# A nanobody against a YgiT-type zinc finger domain protein

The surface this nanobody covers on its target, a YgiT-type zinc finger domain protein from Pseudomonadota, takes in the edge of a β-sheet, one face of a helix and some nearby loops. The binding outcomes described here, like the structures behind them, are computational estimates, and none has been measured.

Target sequence: MQKCEICGGREFRQEEVDDVFRVGSRYVLVEHIPATVCVQCGERSFDAATAESLRKRLNEGEQRSARKVELEVFAY

Starting nanobody: QVQLVESGGGLVQAGGSLRLSCAASGSFFVFGTVGWYRQAPGKERELVAAISSDGDTKYADSVKGRFTISRDNAKNTVYLQMNSLKPEDTAVYYCNFKLDILSVRRRGPTNYWGKGTPVTVSS

The two are predicted to dock like this:
Amino acid sequence: MQKCEICGGREFRQEEVDDVFRVGSRYVLVEHIPATVCVQCGERSFDAATAESLRKRLNEGEQRSARKVELEVFAY
Amino acid sequence: QVQLVESGGGLVQAGGSLRLSCAASGSFFVFGTVGWYRQAPGKERELVAAISSDGDTKYADSVKGRFTISRDNAKNTVYLQMNSLKPEDTAVYYCNFKLDILSVRRRGPTNYWGKGTPVTVSS
Repeated sequence: MQKCEICGGREFRQEEVDDVFRVGSRYVLVEHIPATVCVQCGERSFDAATAESLRKRLNEGEQRSARKVELEVFAY
Repeated sequence: QVQLVESGGGLVQAGGSLRLSCAASGSFFVFGTVGWYRQAPGKERELVAAISSDGDTKYADSVKGRFTISRDNAKNTVYLQMNSLKPEDTAVYYCNFKLDILSVRRRGPTNYWGKGTPVTVSS
């Protein structure tokens, strides 16, 4: 029986998620990532094919078709 | 999450070869750099070889030309092929994984160590 490695929950759903990845000094928003999501705590996992695709794209550097968003930065 | 298991260590004659494996679990293994470190009795742990998520490799000068690091992302495994072994290669060899590509939502460690696999090279 599969359990969430973070919270021990046993229910999962398949959905697309958005996430922000830090790669060196860059932050990259990736939208619509296929993921398995724990219903109880929201922990996400990606299958091997999705993870490999993310690895390739994120290591390629700047994407020509990517749109940009601005983030405010301030110290706490 | 990532769990690391080393294998392939043992006793070998000088001039011989061993192949170490570091097998990982978890969907994030492809996002990081895997390094092999070694520690001989009375010495500090030292980097032997590393391979990044983008496939770039690094080697300690003492092992260049003799050791080759490689990874197979489909098998979640990294290998260290050790050829032309010398008695000074005797050490416990540890697999290390450090994330290069970090989700800002990540909960848990970004740096993982295996338990180590001993290698003894007899003269």

Residues are numbered sequentially along each chain, not by an antibody convention. Each candidate comes from a script that mutates the best design so far, and is compared with that design.

At the outset, the binder's CDR3 loop runs along a target strand, with Leu102 and Val104 forming backbone hydrogen bonds to target Arg22 and Val20. Binder Ile101 sits between strand and helix, against target Phe21, Val23, Arg55 and Leu58. On the helix, Val30 and Phe31 of CDR1 rest against target Ala51 and Arg55, while Ser53 of CDR2 hydrogen-bonds to target Asn59.

## Polar contacts along the sheet and helix

With Arg105→Tyr in CDR3, predicted binding improves. The binder's arginine lies against target Asp19 and Arg44, which puts two positive charges close together. Tyrosine touches the same residues with an uncharged ring, so the gain plausibly comes from keeping the contact while removing the repulsion. This candidate becomes the best design so far.

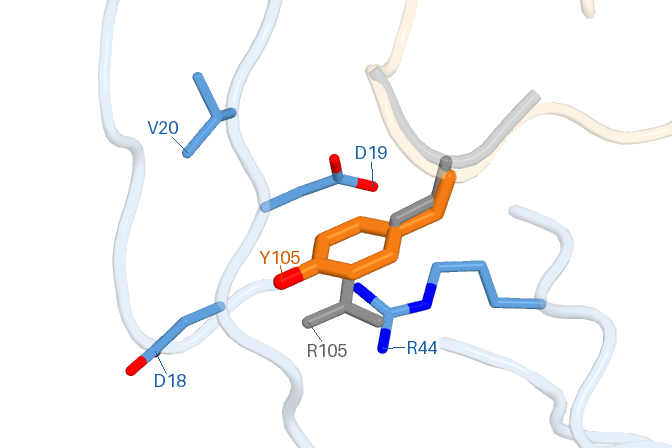
Arg105→Tyr near target Asp19 and Arg44, with the old side chain in gray, the new one in orange and target residues in blue. Throughout, dashed lines are the polar contacts of just the one model drawn; the text goes by what most predictions agree on, which may be fewer bonds.

Per the model, Gly26→Val in CDR1 together with Asp54→Ser in CDR2 probably enhances recognition of the target. Binder position 26 has no lasting contact with the target as either residue, and Ser54 leans on target Asn59 as the aspartate does. The contacts do not explain the gain or show which mutation supplies it. Both are carried forward.

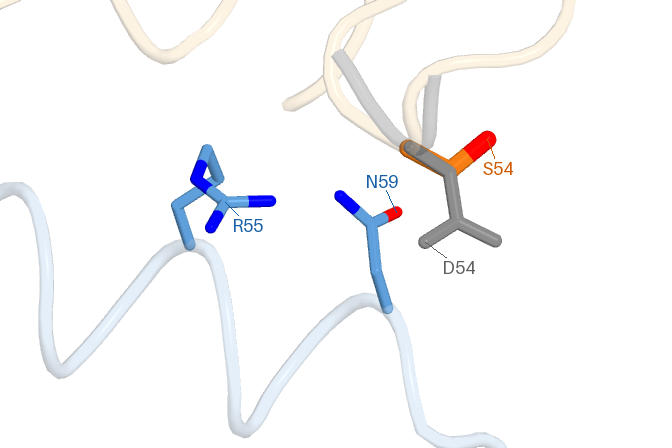
Asp54→Ser beside target Arg55 and Asn59.

Swapping in Arg107→Lys is expected to leave the nanobody about as good a binder as before. This CDR3 arginine forms a salt bridge with target Glu43 and touches Cys41, hydrogen-bonding to its backbone. Lysine instead lies against target Ile6 and Glu43 and makes a backbone hydrogen bond to the latter. One set of contacts seems to compensate for the other, and the best design so far stays unchanged.

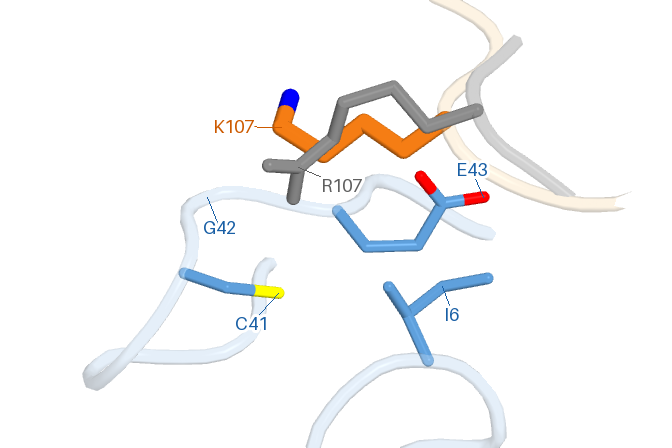
Arg107→Lys among target Ile6, Cys41, Gly42 and Glu43.

## The CDR3 loop and its base

With Tyr112→Arg, computed binding weakens. The tyrosine, at the end of CDR3, hydrogen-bonds to target Glu5. Arginine might seem a natural partner for a glutamate, but it finds no stable contact with the target. Opposite charges apparently do little here without the geometry to pair them, and the mutation is dropped.

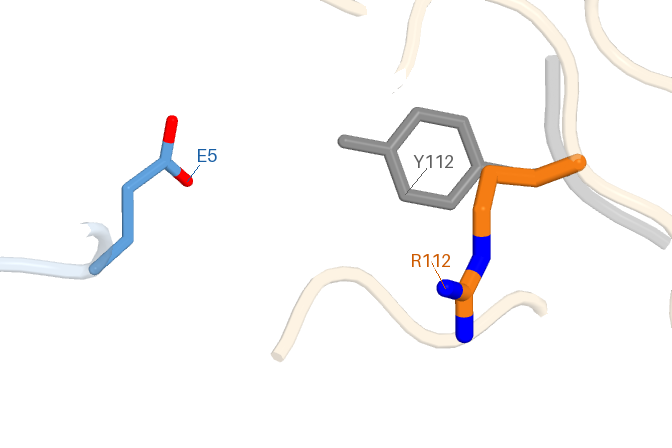
Tyr112→Arg near target Glu5.

Per the model, Asp100→Met probably impairs recognition of the target. Either side chain only grazes target Arg22, Val23 and Gly24, but farther along CDR3, Arg106 loses a salt bridge and Tyr112 a hydrogen bond, both to target Glu5. The aspartate may help arrange the loop so that these residues reach their partner, and it is retained.

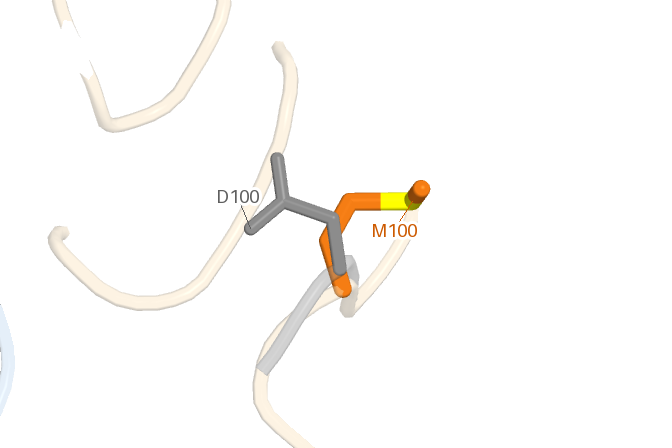
Asp100→Met, with no target residue close enough to be drawn.

Swapping in Ile101→Tyr is predicted to make the nanobody a much weaker binder. Tyrosine still meets target Phe21, Val23 and Leu58, and it adds a hydrogen bond to Asn59, while binder Phe31 gains contact with target Phe46. However, both position 101 and binder Ser53 stop packing against target Arg55. The site seems to suit the compact, branched shape of isoleucine better than a long polar ring, so Ile101 stays.

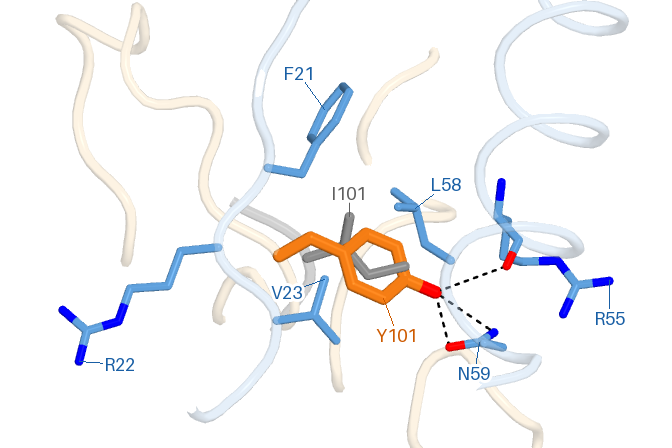
Ile101→Tyr among target Phe21, Val23, Arg55, Leu58 and Asn59.

With Gly108→Pro, modelled binding falls sharply. The glycine merely brushes target Ile6, and proline makes no lasting contact. Binder Arg106 comes to rest against target Glu43, but the hydrogen bonds from Arg107 to target Cys41 and from Tyr112 to target Glu5 disappear. Glycine permits backbone angles that proline forbids, and this stretch of CDR3 may need them. The candidate is set aside.

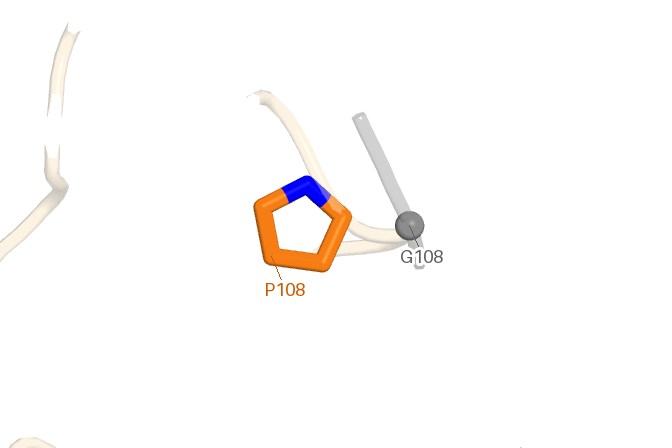
Gly108→Pro, with the old binder laid onto the new pose and no target residue near enough to be drawn.

## The paired strand and its neighbours

Per the model, combining Ser27→Thr, Asp100→Glu, Leu102→Lys and Tyr105→Asp probably impairs recognition severely. In CDR1, Thr27 keeps the serine's hydrogen bond to the backbone of target Phe46 and also reaches Asp47 and Ala48. Glu100 stays marginal to the interface, and Lys102 preserves the backbone pairing with target Arg22.

Asp105, though, gives up the tyrosine's packing and brings a negative charge close to target Asp19. Binder Ser53 and Ser103 also lose packing against target Arg55 and Phe21, respectively. Repulsion at position 105 is a likely contributor, although its share cannot be separated out. None of these mutations is kept.

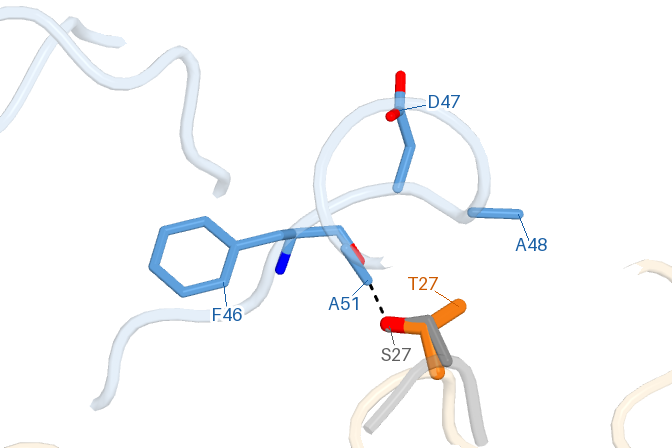
Ser27→Thr beside target Phe46, Asp47, Ala48 and Ala51.

Swapping in Leu102→Arg, Ser103→Val, Val104→Ser and Arg107→Gly is expected to leave a far weaker binder, for which the model finds no reliable placement on the target. Before mutation, binder Leu102 and Val104 pair with the target strand, and the Val104 side chain nestles against target Val20 and Tyr27. Binder Ser103 hydrogen-bonds to target Asp19, and Arg107 bridges to Glu43. Changing so many anchors at once may undo the pairing, but no single mutation can be blamed, and the set is discarded.

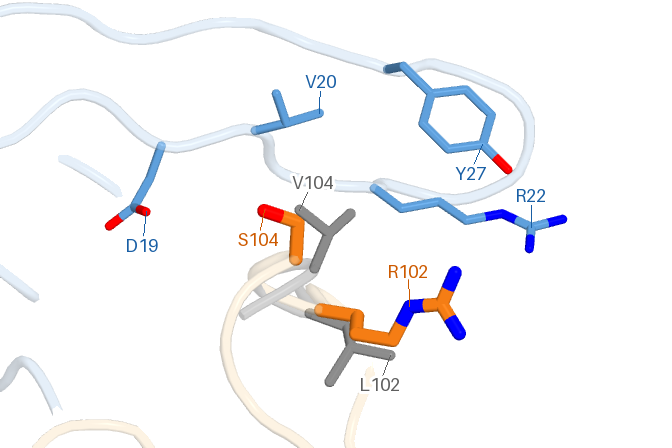
Val104→Ser and Leu102→Arg along target Asp19, Val20, Arg22 and Tyr27.

With Ser53→Ile and Ile101→Leu, predicted binding drops steeply. Ile53 has no hydroxyl and loses the hydrogen bonding to target Asn59, and neighbouring Ser54 no longer touches that residue. Leu101 keeps target Val23, Arg55 and Leu58 but misses Phe21, although it differs from isoleucine only in where it branches. Either change could be costly, and neither is carried forward.

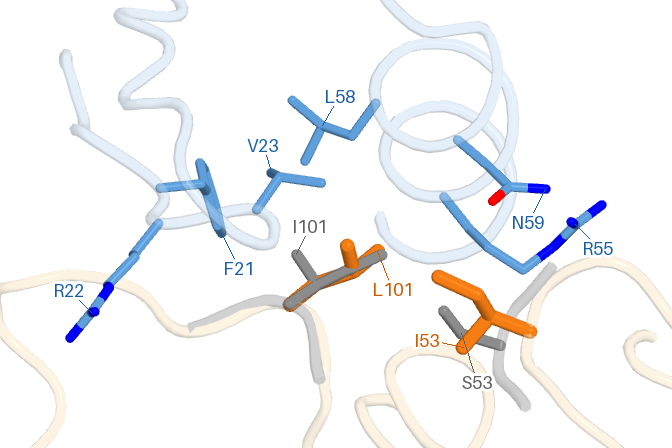
Ile101→Leu and Ser53→Ile near target Phe21, Val23, Arg55, Leu58 and Asn59.

Per the model, Leu102→Trp probably weakens recognition of the target. The backbone hydrogen bond to target Arg22 survives, and the indole adds packing against that arginine, so the contacts do not account for the loss. The extra bulk may be awkward on this strand, and the best design so far keeps its leucine.

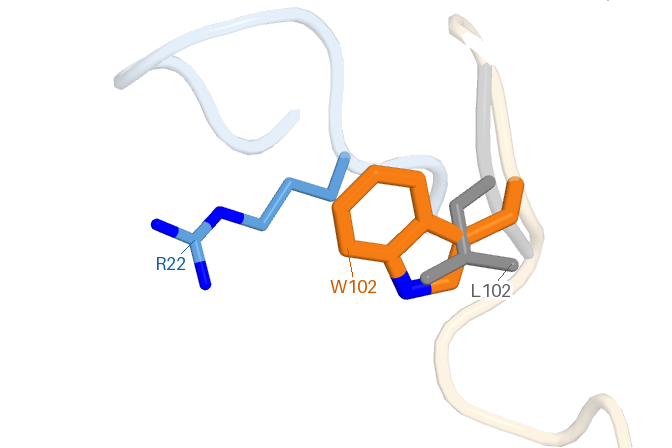
Leu102→Trp beside target Arg22.

Swapping in Arg107→Tyr and Gly108→Ile is predicted to weaken the binder greatly. Neither new residue settles against the target, so the arginine's contacts with target Cys41 and Glu43 vanish without replacement. Binder Tyr112 also loses its hydrogen bond to target Glu5. The result fits a need for a positive side chain at 107, a flexible backbone at 108, or both, and the pair is dropped.

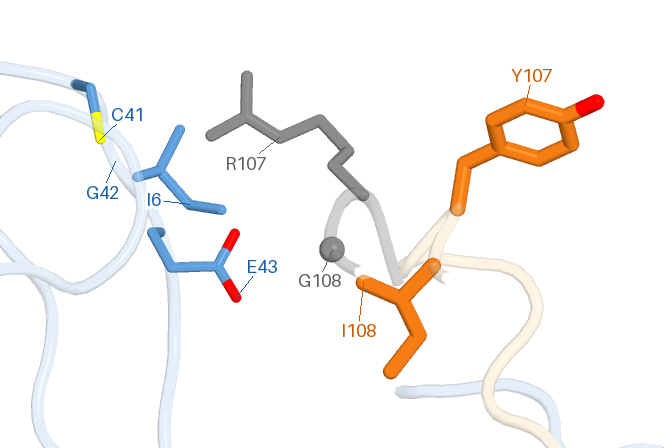
Arg107→Tyr and Gly108→Ile near target Ile6, Cys41 and Glu43.

## Around the helix and across to the sheet

With Val30→Ile, Thr33→Glu, Ser53→Thr and Tyr105→Arg, computed binding weakens greatly. In CDR1, Ile30 extends its contact to target Glu52, while position 33 remains out of contact. Thr53 keeps the serine's hydrogen bonds but not its packing against target Arg55. Binder Asn73, in the framework, loses its hydrogen bond to target Glu52, and Arg106 and Tyr112 part from target Glu5. Arg105 restores the like-charge encounter with target Arg44, which probably explains part of the decline, given the first candidate. These mutations are not kept.

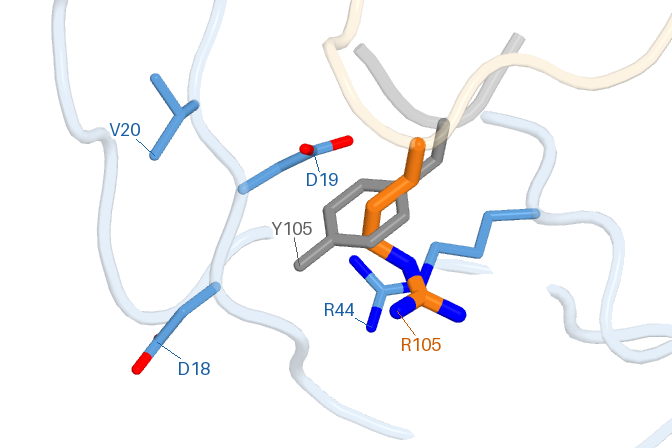
Tyr105→Arg near target Asp19 and Arg44.

Per the model, the combination of Ser27→Trp, Lys98→Glu, Leu102→Val and Arg107→Lys probably enhances recognition of the target. Trp27 trades a hydrogen bond to the backbone of target Phe46 for packing against Ser45 and Phe46. Position 98 in CDR3 has no lasting target contact before or after, and Val102 maintains the pairing with target Arg22. Lys107 rests against target Ile6, giving up the arginine's contacts with Cys41 and Glu43.

The broad tryptophan ring is a plausible source of the gain, as is valine's preference for β-strands, but neither is tested alone. All four mutations enter the best design so far.

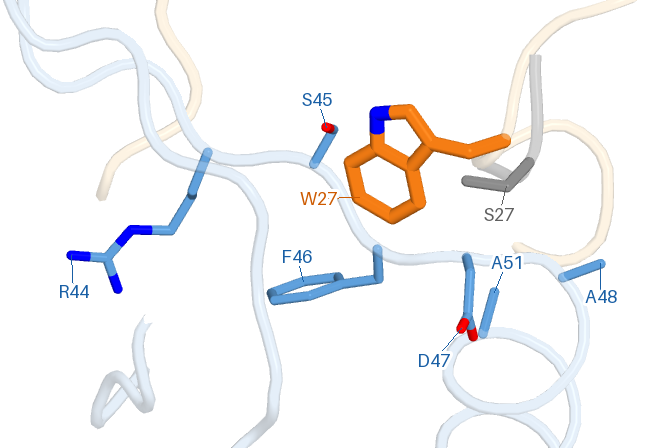
Ser27→Trp beside target Arg44, Ser45 and Phe46.

Swapping in Trp27→Ser, Ser53→Thr, Ser54→Asp and Tyr105→Arg is expected to leave a much weaker binder. Three of these restore starting residues. Ser27 regains its hydrogen bond to target Phe46 at the expense of the ring's packing, and Arg105 again confronts target Arg44, now without touching Asp19. Binder Ile101 also slips away from target Leu58. Thr53 retains the serine's contacts and Asp54 adds a hydrogen bond to target Asn59, but these evidently do not compensate, and the candidate is set aside.

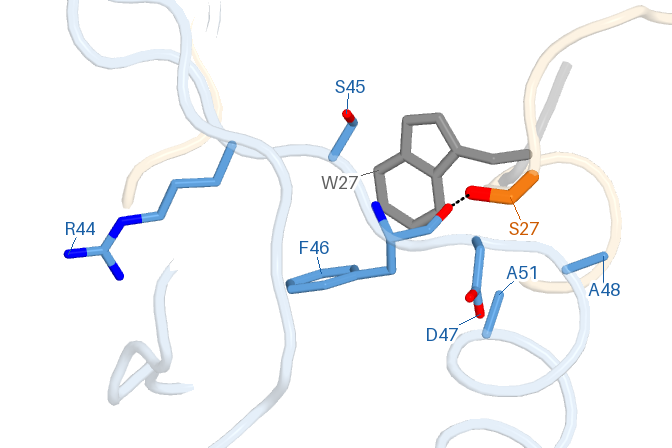
Trp27→Ser beside target Arg44, Ser45 and Phe46.

With Phe31→Tyr, Ser53→Thr, Asp100→Met and Tyr105→Phe, predicted binding declines sharply. Binder Phe31 touches target Phe21, Ala51, Leu54 and Arg55. Tyrosine gains a hydrogen bond to the Ala51 backbone but loses Phe21 and Leu54, suggesting that a hydroxyl is poorly suited to this nonpolar patch. Phe105 keeps the tyrosine's contacts, and Met100, unfavorable on its own earlier, remains peripheral. Binder Thr53 and Ile101 lose packing against target Arg55, Ser54 leaves target Asn59, and Arg106 loses a salt bridge to target Glu43. The causes cannot be disentangled, and nothing is carried forward.

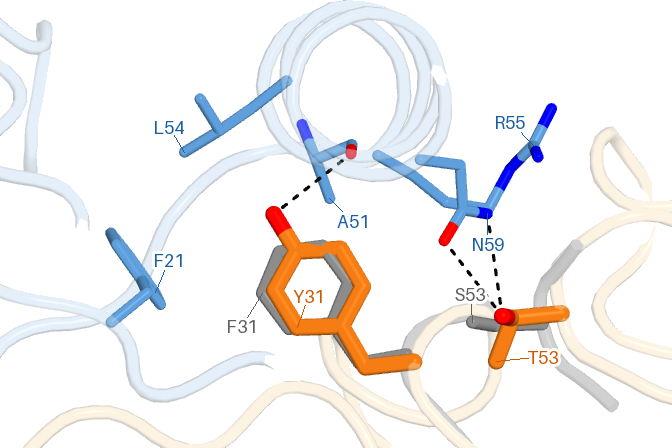
Phe31→Tyr and Ser53→Thr near target Phe21, Ala51, Leu54, Arg55 and Asn59.

Per the model, Val102→Ala with Ser103→Asn probably does severe harm to recognition. Ala102 still pairs with target Arg22, and Asn103 preserves the serine's hydrogen bond to target Asp19 and its contact with Phe21. Yet binder Tyr105 loses touch with Asp19, and the salt bridge from Arg106 to target Glu43 breaks. The larger asparagine, which now also presses against Asp19, may displace its neighbours, or alanine may support the strand less well. Neither mutation is adopted.

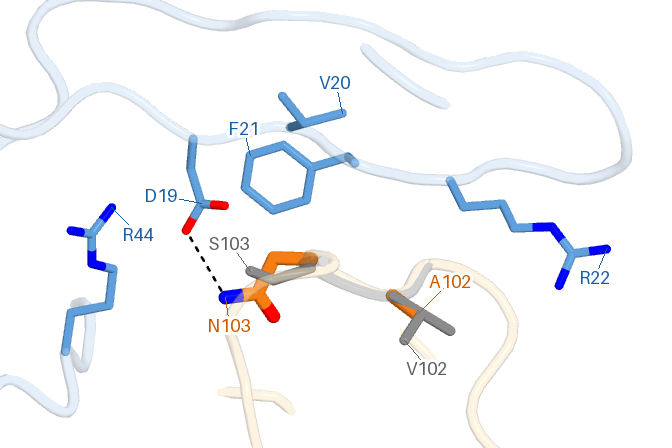
Ser103→Asn and Val102→Ala along target Asp19, Phe21 and Arg22.

## The whole interface

The best design overall carries Gly26→Val, Ser27→Trp, Asp54→Ser, Lys98→Glu, Leu102→Val, Arg105→Tyr and Arg107→Lys. It is predicted to bind far better than the starting nanobody, and its interface is modelled with confidence.

Final nanobody: QVQLVESGGGLVQAGGSLRLSCAASVWFFVFGTVGWYRQAPGKERELVAAISSSGDTKYADSVKGRFTISRDNAKNTVYLQMNSLKPEDTAVYYCNFELDIVSVYRKGPTNYWGKGTPVTVSS

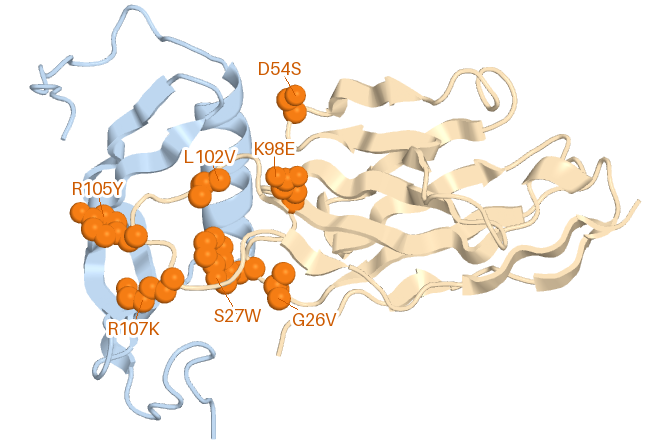
The whole final complex, with the target in pale blue, the binder in pale orange and the side chains that differ from the start as orange spheres.

The predictions favor a binder whose CDR3 pairs with the target strand at Val20 and Arg22. That means a modest aliphatic residue at binder position 102, a small polar serine at 103 facing target Asp19, and valine at 104 against target Val20 and Tyr27. Position 105 lies between oppositely charged target Asp19 and Arg44, and does best with a neutral tyrosine. Beyond it, the favored design has Arg106 bridging to target Glu43, and arginine and lysine serve about equally at 107.

Toward the helix, the predictions favor nonpolar Ile101 and Phe31 against target Phe21 and its helical neighbours, with small serines at 53 and 54 beside target Asn59. Tryptophan at 27 covers target Ser45 and Phe46. Apart from Ile101, support for these choices comes from candidates with several mutations.

The computed outcomes argue against a charge at binder position 105 and large aromatic rings at 101 or 102. They also discourage replacing Asp100, Gly108 or Tyr112, even though none is a main contact in the final complex. On this target, an added hydrogen bond is a poor guide to predicted binding when it comes at the cost of close packing or of the arrangement of CDR3.